Target, a HicB-like antitoxin domain-containing protein from Companilactobacillus: MKAVYPIIMRNCKRNYYPYFIDIPDFDISLHAEDPYSGMQAARHRIVDEIDMLAENGKNIPRSNYIIPTSYQADIITLVDVDTNEFYNEKFEHENERHLSYN

Starting nanobody (VHH): EVQLVESGGGLVQPGGSLRLSCAASGYSISGLTMGWYRQAPGKGREFVAAITPGGRTYYADSVKGRFTISRDNSKNTVYLQMNSLRAEDTAVYYCAAWGYVGGYQQYWGQGTQVTVSS

Here is the predicted structure of the unmutated complex.
Amino acid sequence: MKAVYPIIMRNCKRNYYPYFIDIPDFDISLHAEDPYSGMQAARHRIVDEIDMLAENGKNIPRSNYIIPTSYQADIITLVDVDTNEFYNEKFEHENERHLSYN
Amino acid sequence: EVQLVESGGGLVQPGGSLRLSCAASGYSISGLTMGWYRQAPGKGREFVAAITPGGRTYYADSVKGRFTISRDNSKNTVYLQMNSLRAEDTAVYYCAAWGYVGGYQQYWGQGTQVTVSS
């Protein structure tokens, strides 16, 4: 399944994981260290939520291209997901790089 | 902080079976994607298998049909059932966890040795 959803990020000015990420179509919130890791975490969380909704026979939110204008945010962006390919791409990327980390 | 401890490795003959376990502590795995990697001498670490929080599974082509990943959230543990073992399966096997609590985080175990030899 391929889909697109808006995510909303703001800096909460706290010491740890200062970015708050809201994913309105799923009613999900996350925290992250920076916008890059926030987008990666959001894509992963959406894929897992879609898997759980499908497993439980629940409705999956359709793609949403509408950028919400009523949110107070530092960053509003769209993320794309592919639930069939997400883990294949992830594991291929991780295999290339995981031995080079500290 | 998540800590992962692998067990169940050992010496086994070709065609044999082993079951690896990965016990997690310090955090519940119920919301995490869990997986296994392996590293043979002189090679890079390669993906073996993964299981999502929703129970969807992924396998490397080299192990598909022979290995089965599973999870038991009540025991905070992930398993790898390895059947029809071959010499090329000889490696150190690492448990891994991917989370998004507090951002994207990846955790690794210390590894368990699997040796397939006559």

Residues are numbered sequentially along each chain, not by an antibody scheme. The site spanned a target helix carrying H44, R45, D48, D51 and M52, a later helical stretch with Y87, K90 and F91, and a strand at L30 and H31. The nanobody's CDR2 lay against the first helix and Y87, while its framework F47 met target F91. CDR3 reached both helices and the strand. All structures and binding effects described here were computed, and none was measured. Each mutant was built on the working design, meaning the best one up to that point, and compared with it.

P53→H, in CDR2, was predicted to bind more weakly. The proline had rested against target D48 and M52, and with histidine the nanobody could not be placed reliably. Proline offers a compact nonpolar ring and restrains the backbone, either of which may have mattered here.

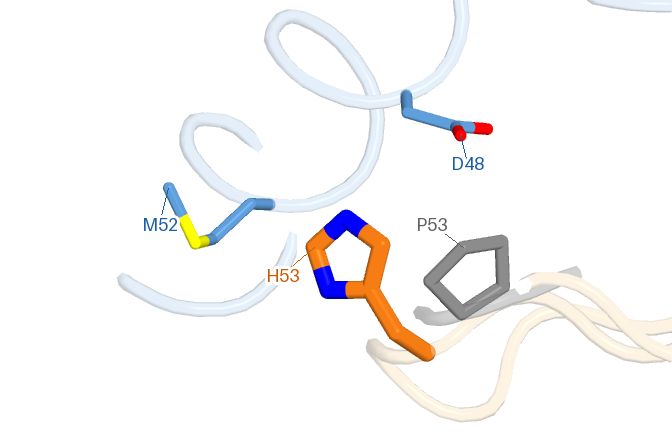
P53→H near target D48 and M52, with the old side chain in gray, the new one in orange and target residues in blue. In every panel, a dashed line is a polar contact in that particular model; the text follows the consensus of the predictions, so the two can differ.

P53→E was also expected to be a weaker binder, and its placement was just as uncertain. Glutamate would bring a negative charge close to target D48, but since histidine fared poorly too, loss of the proline itself is the simpler inference. P53 stayed.

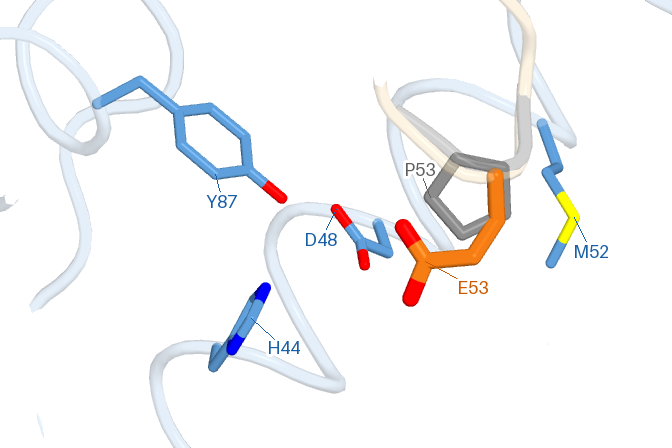
P53→E laid onto the earlier design's pose, with target H44, D48, M52 and Y87.

G102→L, in CDR3, gave a mutant predicted to bind more weakly. The glycine had only grazed target Y17, H31 and A32, and the leucine version had no dependable binding geometry. A bulky side chain may not fit so near the target strand, or the loop may need glycine's flexibility.

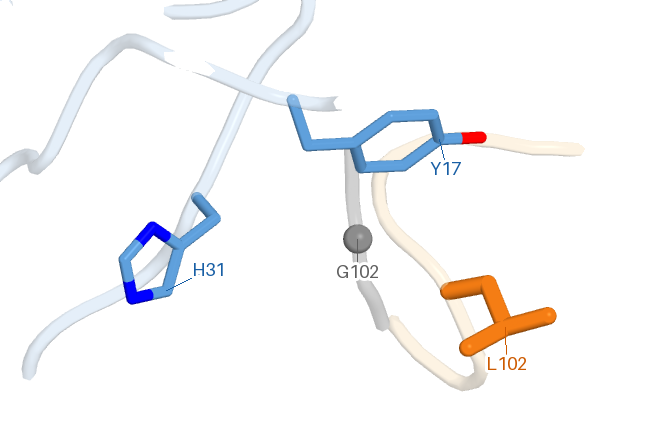
G102→L beside target Y17 and H31.

G54→D/G102→A was expected to be a weaker binder. In CDR2, G54 had made slight contact with target M52 and E55, so aspartate would sit near an acidic patch, while alanine added a methyl group by the strand. No clear complex emerged, and the two effects could not be separated. Both glycines were kept.

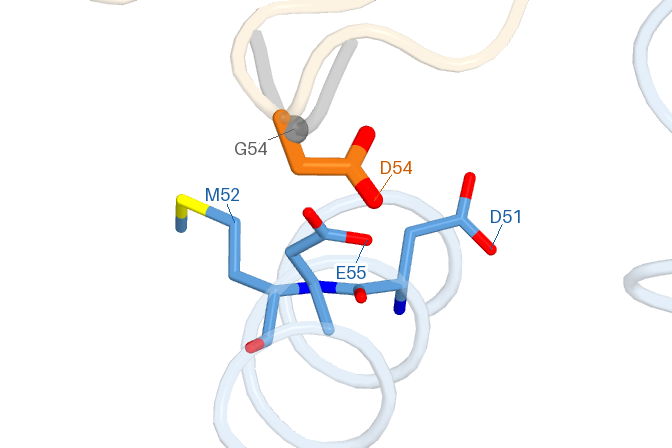
G54→D laid onto the earlier design's pose, with target D51, M52 and E55.

With G103→F, the nanobody was predicted to bind more tightly. This CDR3 glycine had formed a backbone hydrogen bond with target H31. Phenylalanine gave that up and lay against target Y16 and Y17, where contact between aromatic rings may have more than made up the loss. Elsewhere, T33 in CDR1 moved from target Y87 to F91, and framework Y37 and F47 both reached target E94. This mutant became the working design.

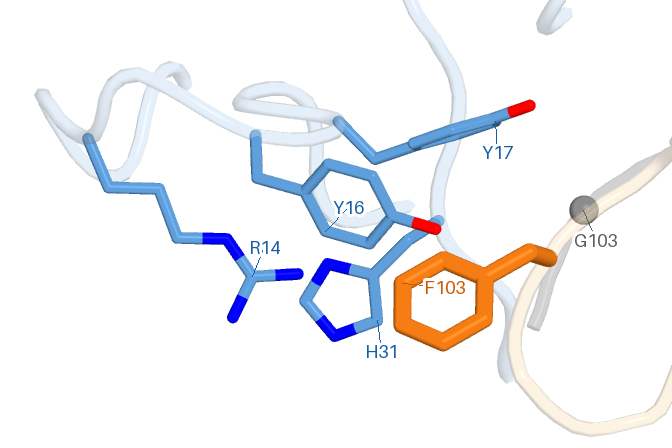
G103→F with target R14, Y16, Y17 and H31, the old binder laid onto the new pose.

T52→I/Y104→E/Q106→I was predicted to bind much more weakly. In CDR2, T52 had hydrogen-bonded to target D51 and leaned on Y87. In CDR3, Y104 had touched target A41, and Q106 had no lasting partner. The mutant removed a hydroxyl, swapped a ring for a charge and added nonpolar surface all at once. Without a reliable model of the complex, the drop could not be assigned to any one mutation.

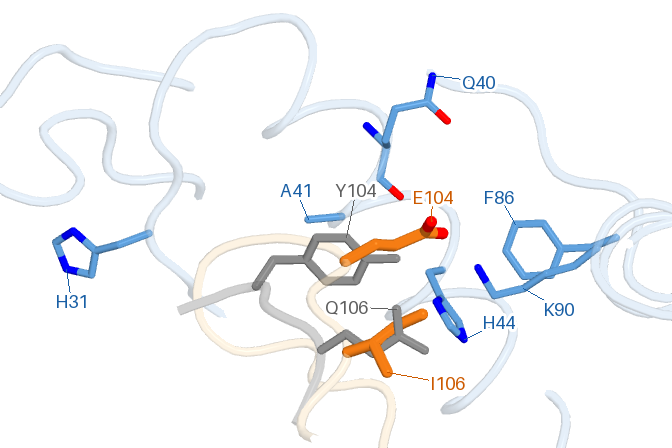
Y104→E and Q106→I laid onto the earlier design's pose, with target H31, Q40, A41, H44, F86 and K90.

Y58→W, in CDR2, was expected to make a weaker binder. Tryptophan kept the tyrosine's contacts with target Y87 and F91 and added N88. However, the nanobody shifted, and its framework Y37 and F47 lost hold of target E94. The larger ring seems to have gained local contact at the expense of the overall fit, and it was not carried forward.

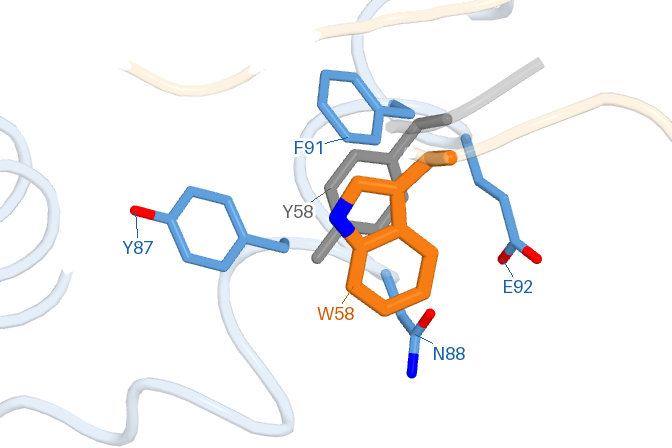
Y58→W among target Y87, N88, F91 and E92.

The T33→V mutant was predicted to bind more weakly. In the working design, this CDR1 threonine hydrogen-bonded to target D48 and sat against F91. Valine has nearly the same shape but no hydroxyl, and it left the binding mode unresolved. That suggests the polar group was useful here, so T33 remained.

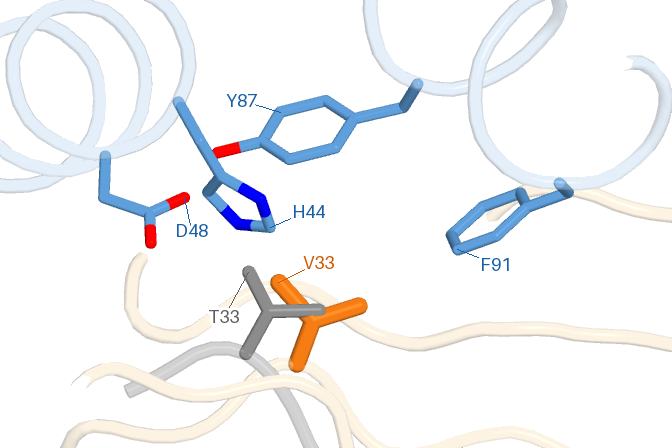
T33→V with target H44, D48, Y87 and F91.

T52→W/R56→Y/Y104→F was expected to be a far weaker binder. It put a bulky ring where T52 had met target D51 and Y87, replaced the CDR2 arginine that hydrogen-bonded to the backbone of target T83, and took the hydroxyl off the ring next to target A41. Crowding or the loss of positive charge could have contributed, but the placement was too uncertain to tell.

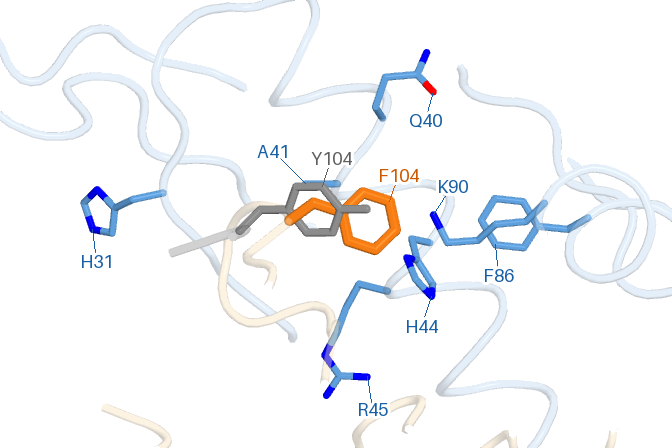
Y104→F laid onto the earlier design's pose, with target H31, Q40, A41, H44, R45, F86 and K90.

For T52→I/Y58→F/V101→T, the prediction was tighter binding. I52 lost the threonine's hydrogen bond to target D51 but nestled against both D51 and Y87. F58 kept the contacts with target Y87 and F91, so these did not need the tyrosine hydroxyl. In CDR3, T101 brushed target H31, where valine had made no consistent contact.

The nanobody also shifted. Its Y37 traded a hydrogen bond with target E94 for one with the F91 backbone, and its W98 and Y100 gained contact with target E94 and D48, respectively. Binder T33 lost its bond to target D48, and F47 left target E94. A more nonpolar CDR2 plausibly suited the target's aromatic patch, though no single mutation could be credited. All three entered the working design.

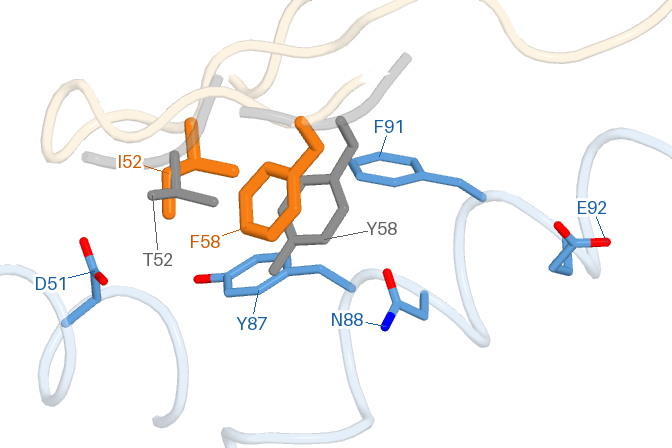
Y58→F and T52→I with target D51, Y87, N88, F91 and E92.

Y100→L, in CDR3, was predicted to bind more weakly. The tyrosine had lain along target H44, R45 and D48 and hydrogen-bonded to D48. Leucine held no stable contact, and nearby binder Y104 lost touch with target Q40. This part of the helix appeared to suit a flat ring with a hydroxyl at its tip, and Y100 was retained.

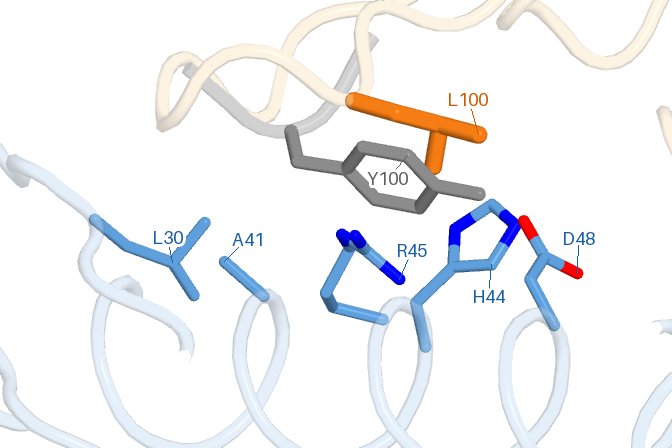
Y100→L with target L30, A41, H44, R45 and D48.

F103→G/Y104→E was expected to be a stronger binder. Returning to glycine gave up the phenylalanine's contacts with target Y17 and E33 and restored the backbone hydrogen bond to H31. Y104 had lain against target Q40, A41 and H44, with a hydrogen bond to K90. E104 stayed against Q40 and H44, formed a salt bridge with K90 and a hydrogen bond to H44, and bonded through its backbone to target S37.

Binder Y100 also extended to target L30 and A41, and Q106 exchanged simple contact with target E94 for a hydrogen bond. A carboxylate is a natural partner for lysine and histidine, and glycine may have let the loop settle to present it. The mutations were not separated, and both passed into the working design.

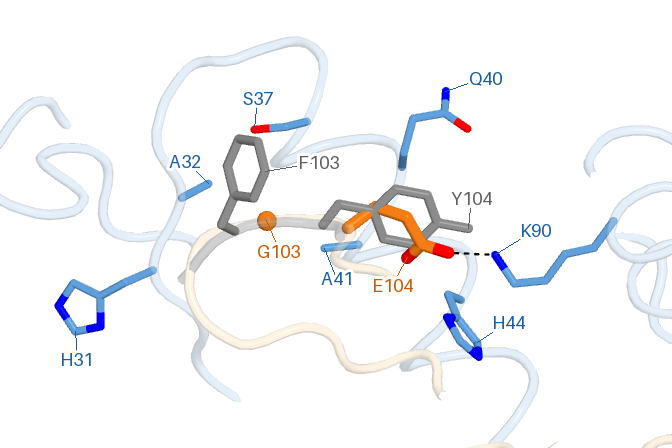
Y104→E and F103→G with target H31, A32, S37, Q40, A41, H44 and K90.

Q106→N left predicted binding essentially unchanged. The shorter amide lost glutamine's hydrogen bond to target E94 and found no other steady partner. Binder G102 and G103 also lost their backbone bonds to target H31, and Y100 lost contact with target A41. The contacts did not explain why this cost so little. The working design kept Q106.

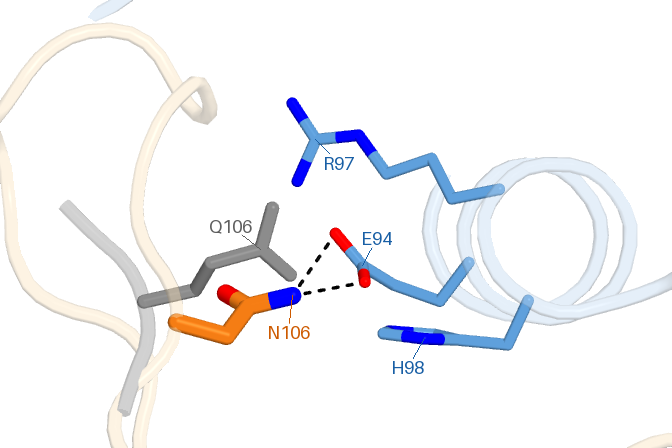
Q106→N near target E94, R97 and H98.

I52→L/Y100→I/G102→A was predicted to bind far more weakly and yielded no trustworthy complex. I52 had fitted against target D51 and Y87, Y100 had spanned target L30 and the first helix, and G102 had made a backbone bond to target H31. Given the earlier leucine result, losing the ring and hydroxyl at position 100 was a likely contributor, though the other mutations may have added to it.

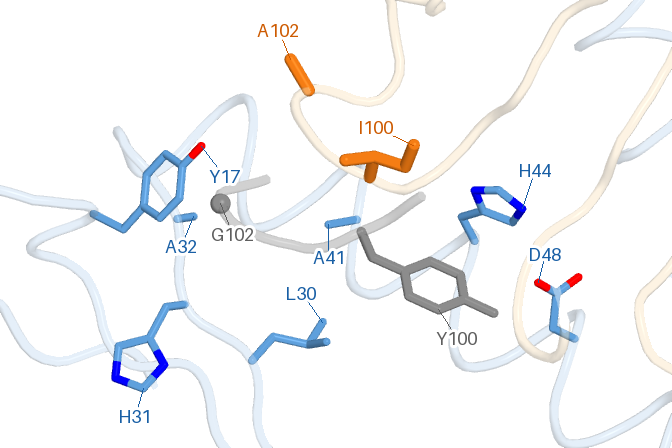
G102→A and Y100→I laid onto the earlier design's pose, with target Y17, L30, H31, A32, A41, H44 and D48.

G103→Q was expected to give a weaker binder. Glutamine gave up the backbone bond to target H31 and only skimmed target S37. Binder T101 gained contact with target Y17, but E104 lost its backbone bond to target S37 and Y100 slipped off target A41. Unlike phenylalanine earlier, glutamine apparently disturbed the loop without offering much in exchange. G103 stayed.

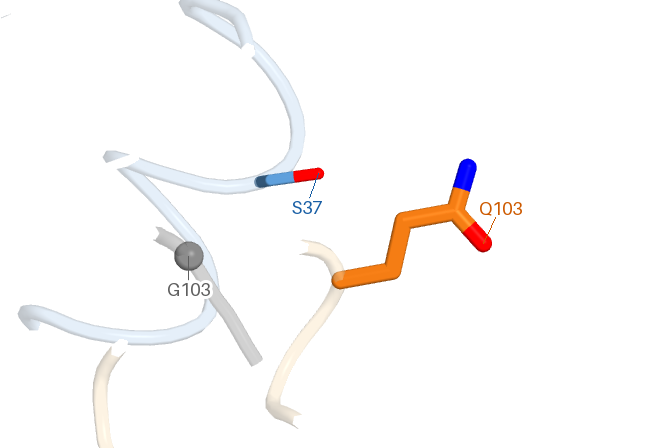
G103→Q near target S37, with the old binder laid onto the new pose.

With T33→Y, binding was predicted to be much weaker. The threonine had sat against target F91, and the tyrosine mutant found no convincing position on the target. A large ring probably overfilled the space between the target helices. Together with the valine result, this pointed to a small polar residue.

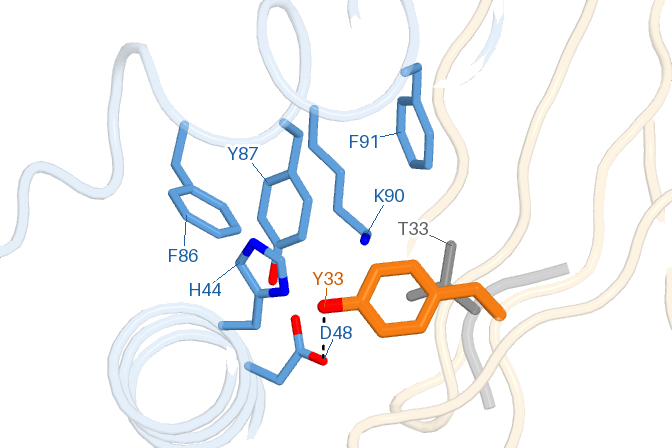
T33→Y with target H44, D48, F86, Y87, K90 and F91.

Y100→W/G102→A was expected to be a much weaker binder. Tryptophan kept none of the tyrosine's contacts with target L30 and the first helix, including the bond to D48. A102 preserved the backbone bond to target H31 and added contact with H31 and A32. Binder T33 and G54 gained hydrogen bonds to target D48 and D51, respectively, but R56 lost its salt bridge to D51 and Y37 let go of target F91 and E94. The contacts implicated tryptophan more than alanine, although neither was tested alone. Both were dropped.

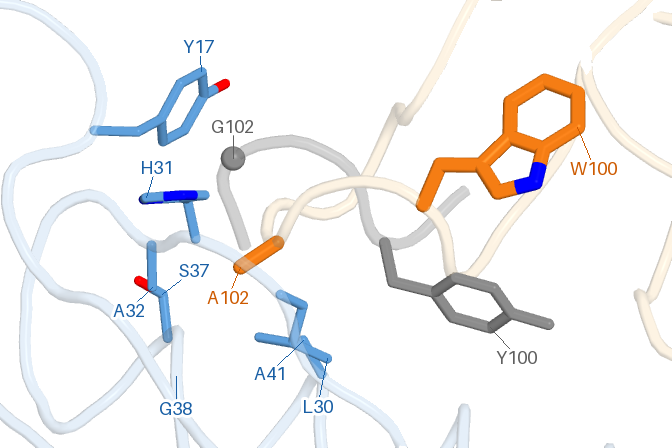
G102→A and Y100→W with target Y17, L30, H31, A32, S37, G38 and A41.

Q106→I was predicted to bind more tightly. Isoleucine replaced the hydrogen bond to target E94 with nonpolar contact against the same residue. Framework R45 gained contact with target E96, including a backbone hydrogen bond, and binder T33 bonded to target H44. Since losing the E94 bond had cost little with asparagine, covering the glutamate's carbon chain may have been worth more than pairing with its tip. The mutation was kept.

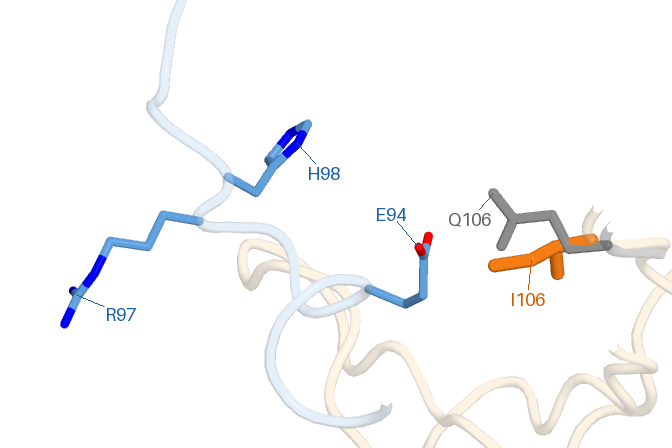
Q106→I near target E94, R97 and H98.

That mutant was the best design overall. It carried T52→I/Y58→F/V101→T/Y104→E/Q106→I and was predicted to bind far more tightly than the starting nanobody, with moderate confidence in the modelled interface. Three of these mutations had earlier been predicted to weaken binding greatly when made together on a design with F103, Y58 and V101, so their value seems to have depended on the surrounding residues.

Final sequence: EVQLVESGGGLVQPGGSLRLSCAASGYSISGLTMGWYRQAPGKGREFVAAIIPGGRTFYADSVKGRFTISRDNSKNTVYLQMNSLRAEDTAVYYCAAWGYTGGEQIYWGQGTQVTVSS

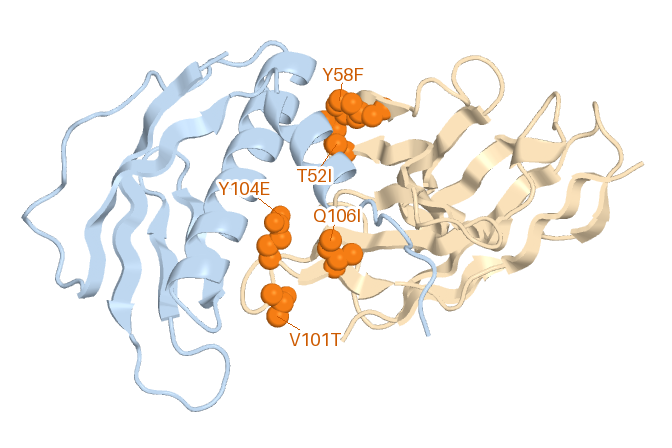
The final complex, with the target in pale blue, the binder in pale orange and the side chains that differ from the start as orange spheres.

Against this target, the predictions favored a nonpolar surface over Y87 and F91, supplied by binder F47, A50, I52, F58 and W98. Along the target's first helix, they favored binder Y100, with its ring on H44 and R45 and its hydroxyl toward D48, together with a compact P53 and a small, polar T33. Charges in the best design were paired, with binder E104 at target K90, R56 at target D51 and framework R45 at target E96, though none was tested in isolation. Binder I106 was preferred to glutamine against target E94. Glycines at 102 and 103 let the CDR3 backbone bond to the target strand at H31, while phenylalanine at 103 was favored over glycine in an earlier design with Y104.

The predictions argued against replacing binder P53 with histidine or glutamate, T33 with valine or tyrosine, or Y100 with leucine, and mutants carrying isoleucine or tryptophan at 100 also fared badly. Tryptophan at 58, leucine at 102 and glutamine at 103 were likewise disfavored.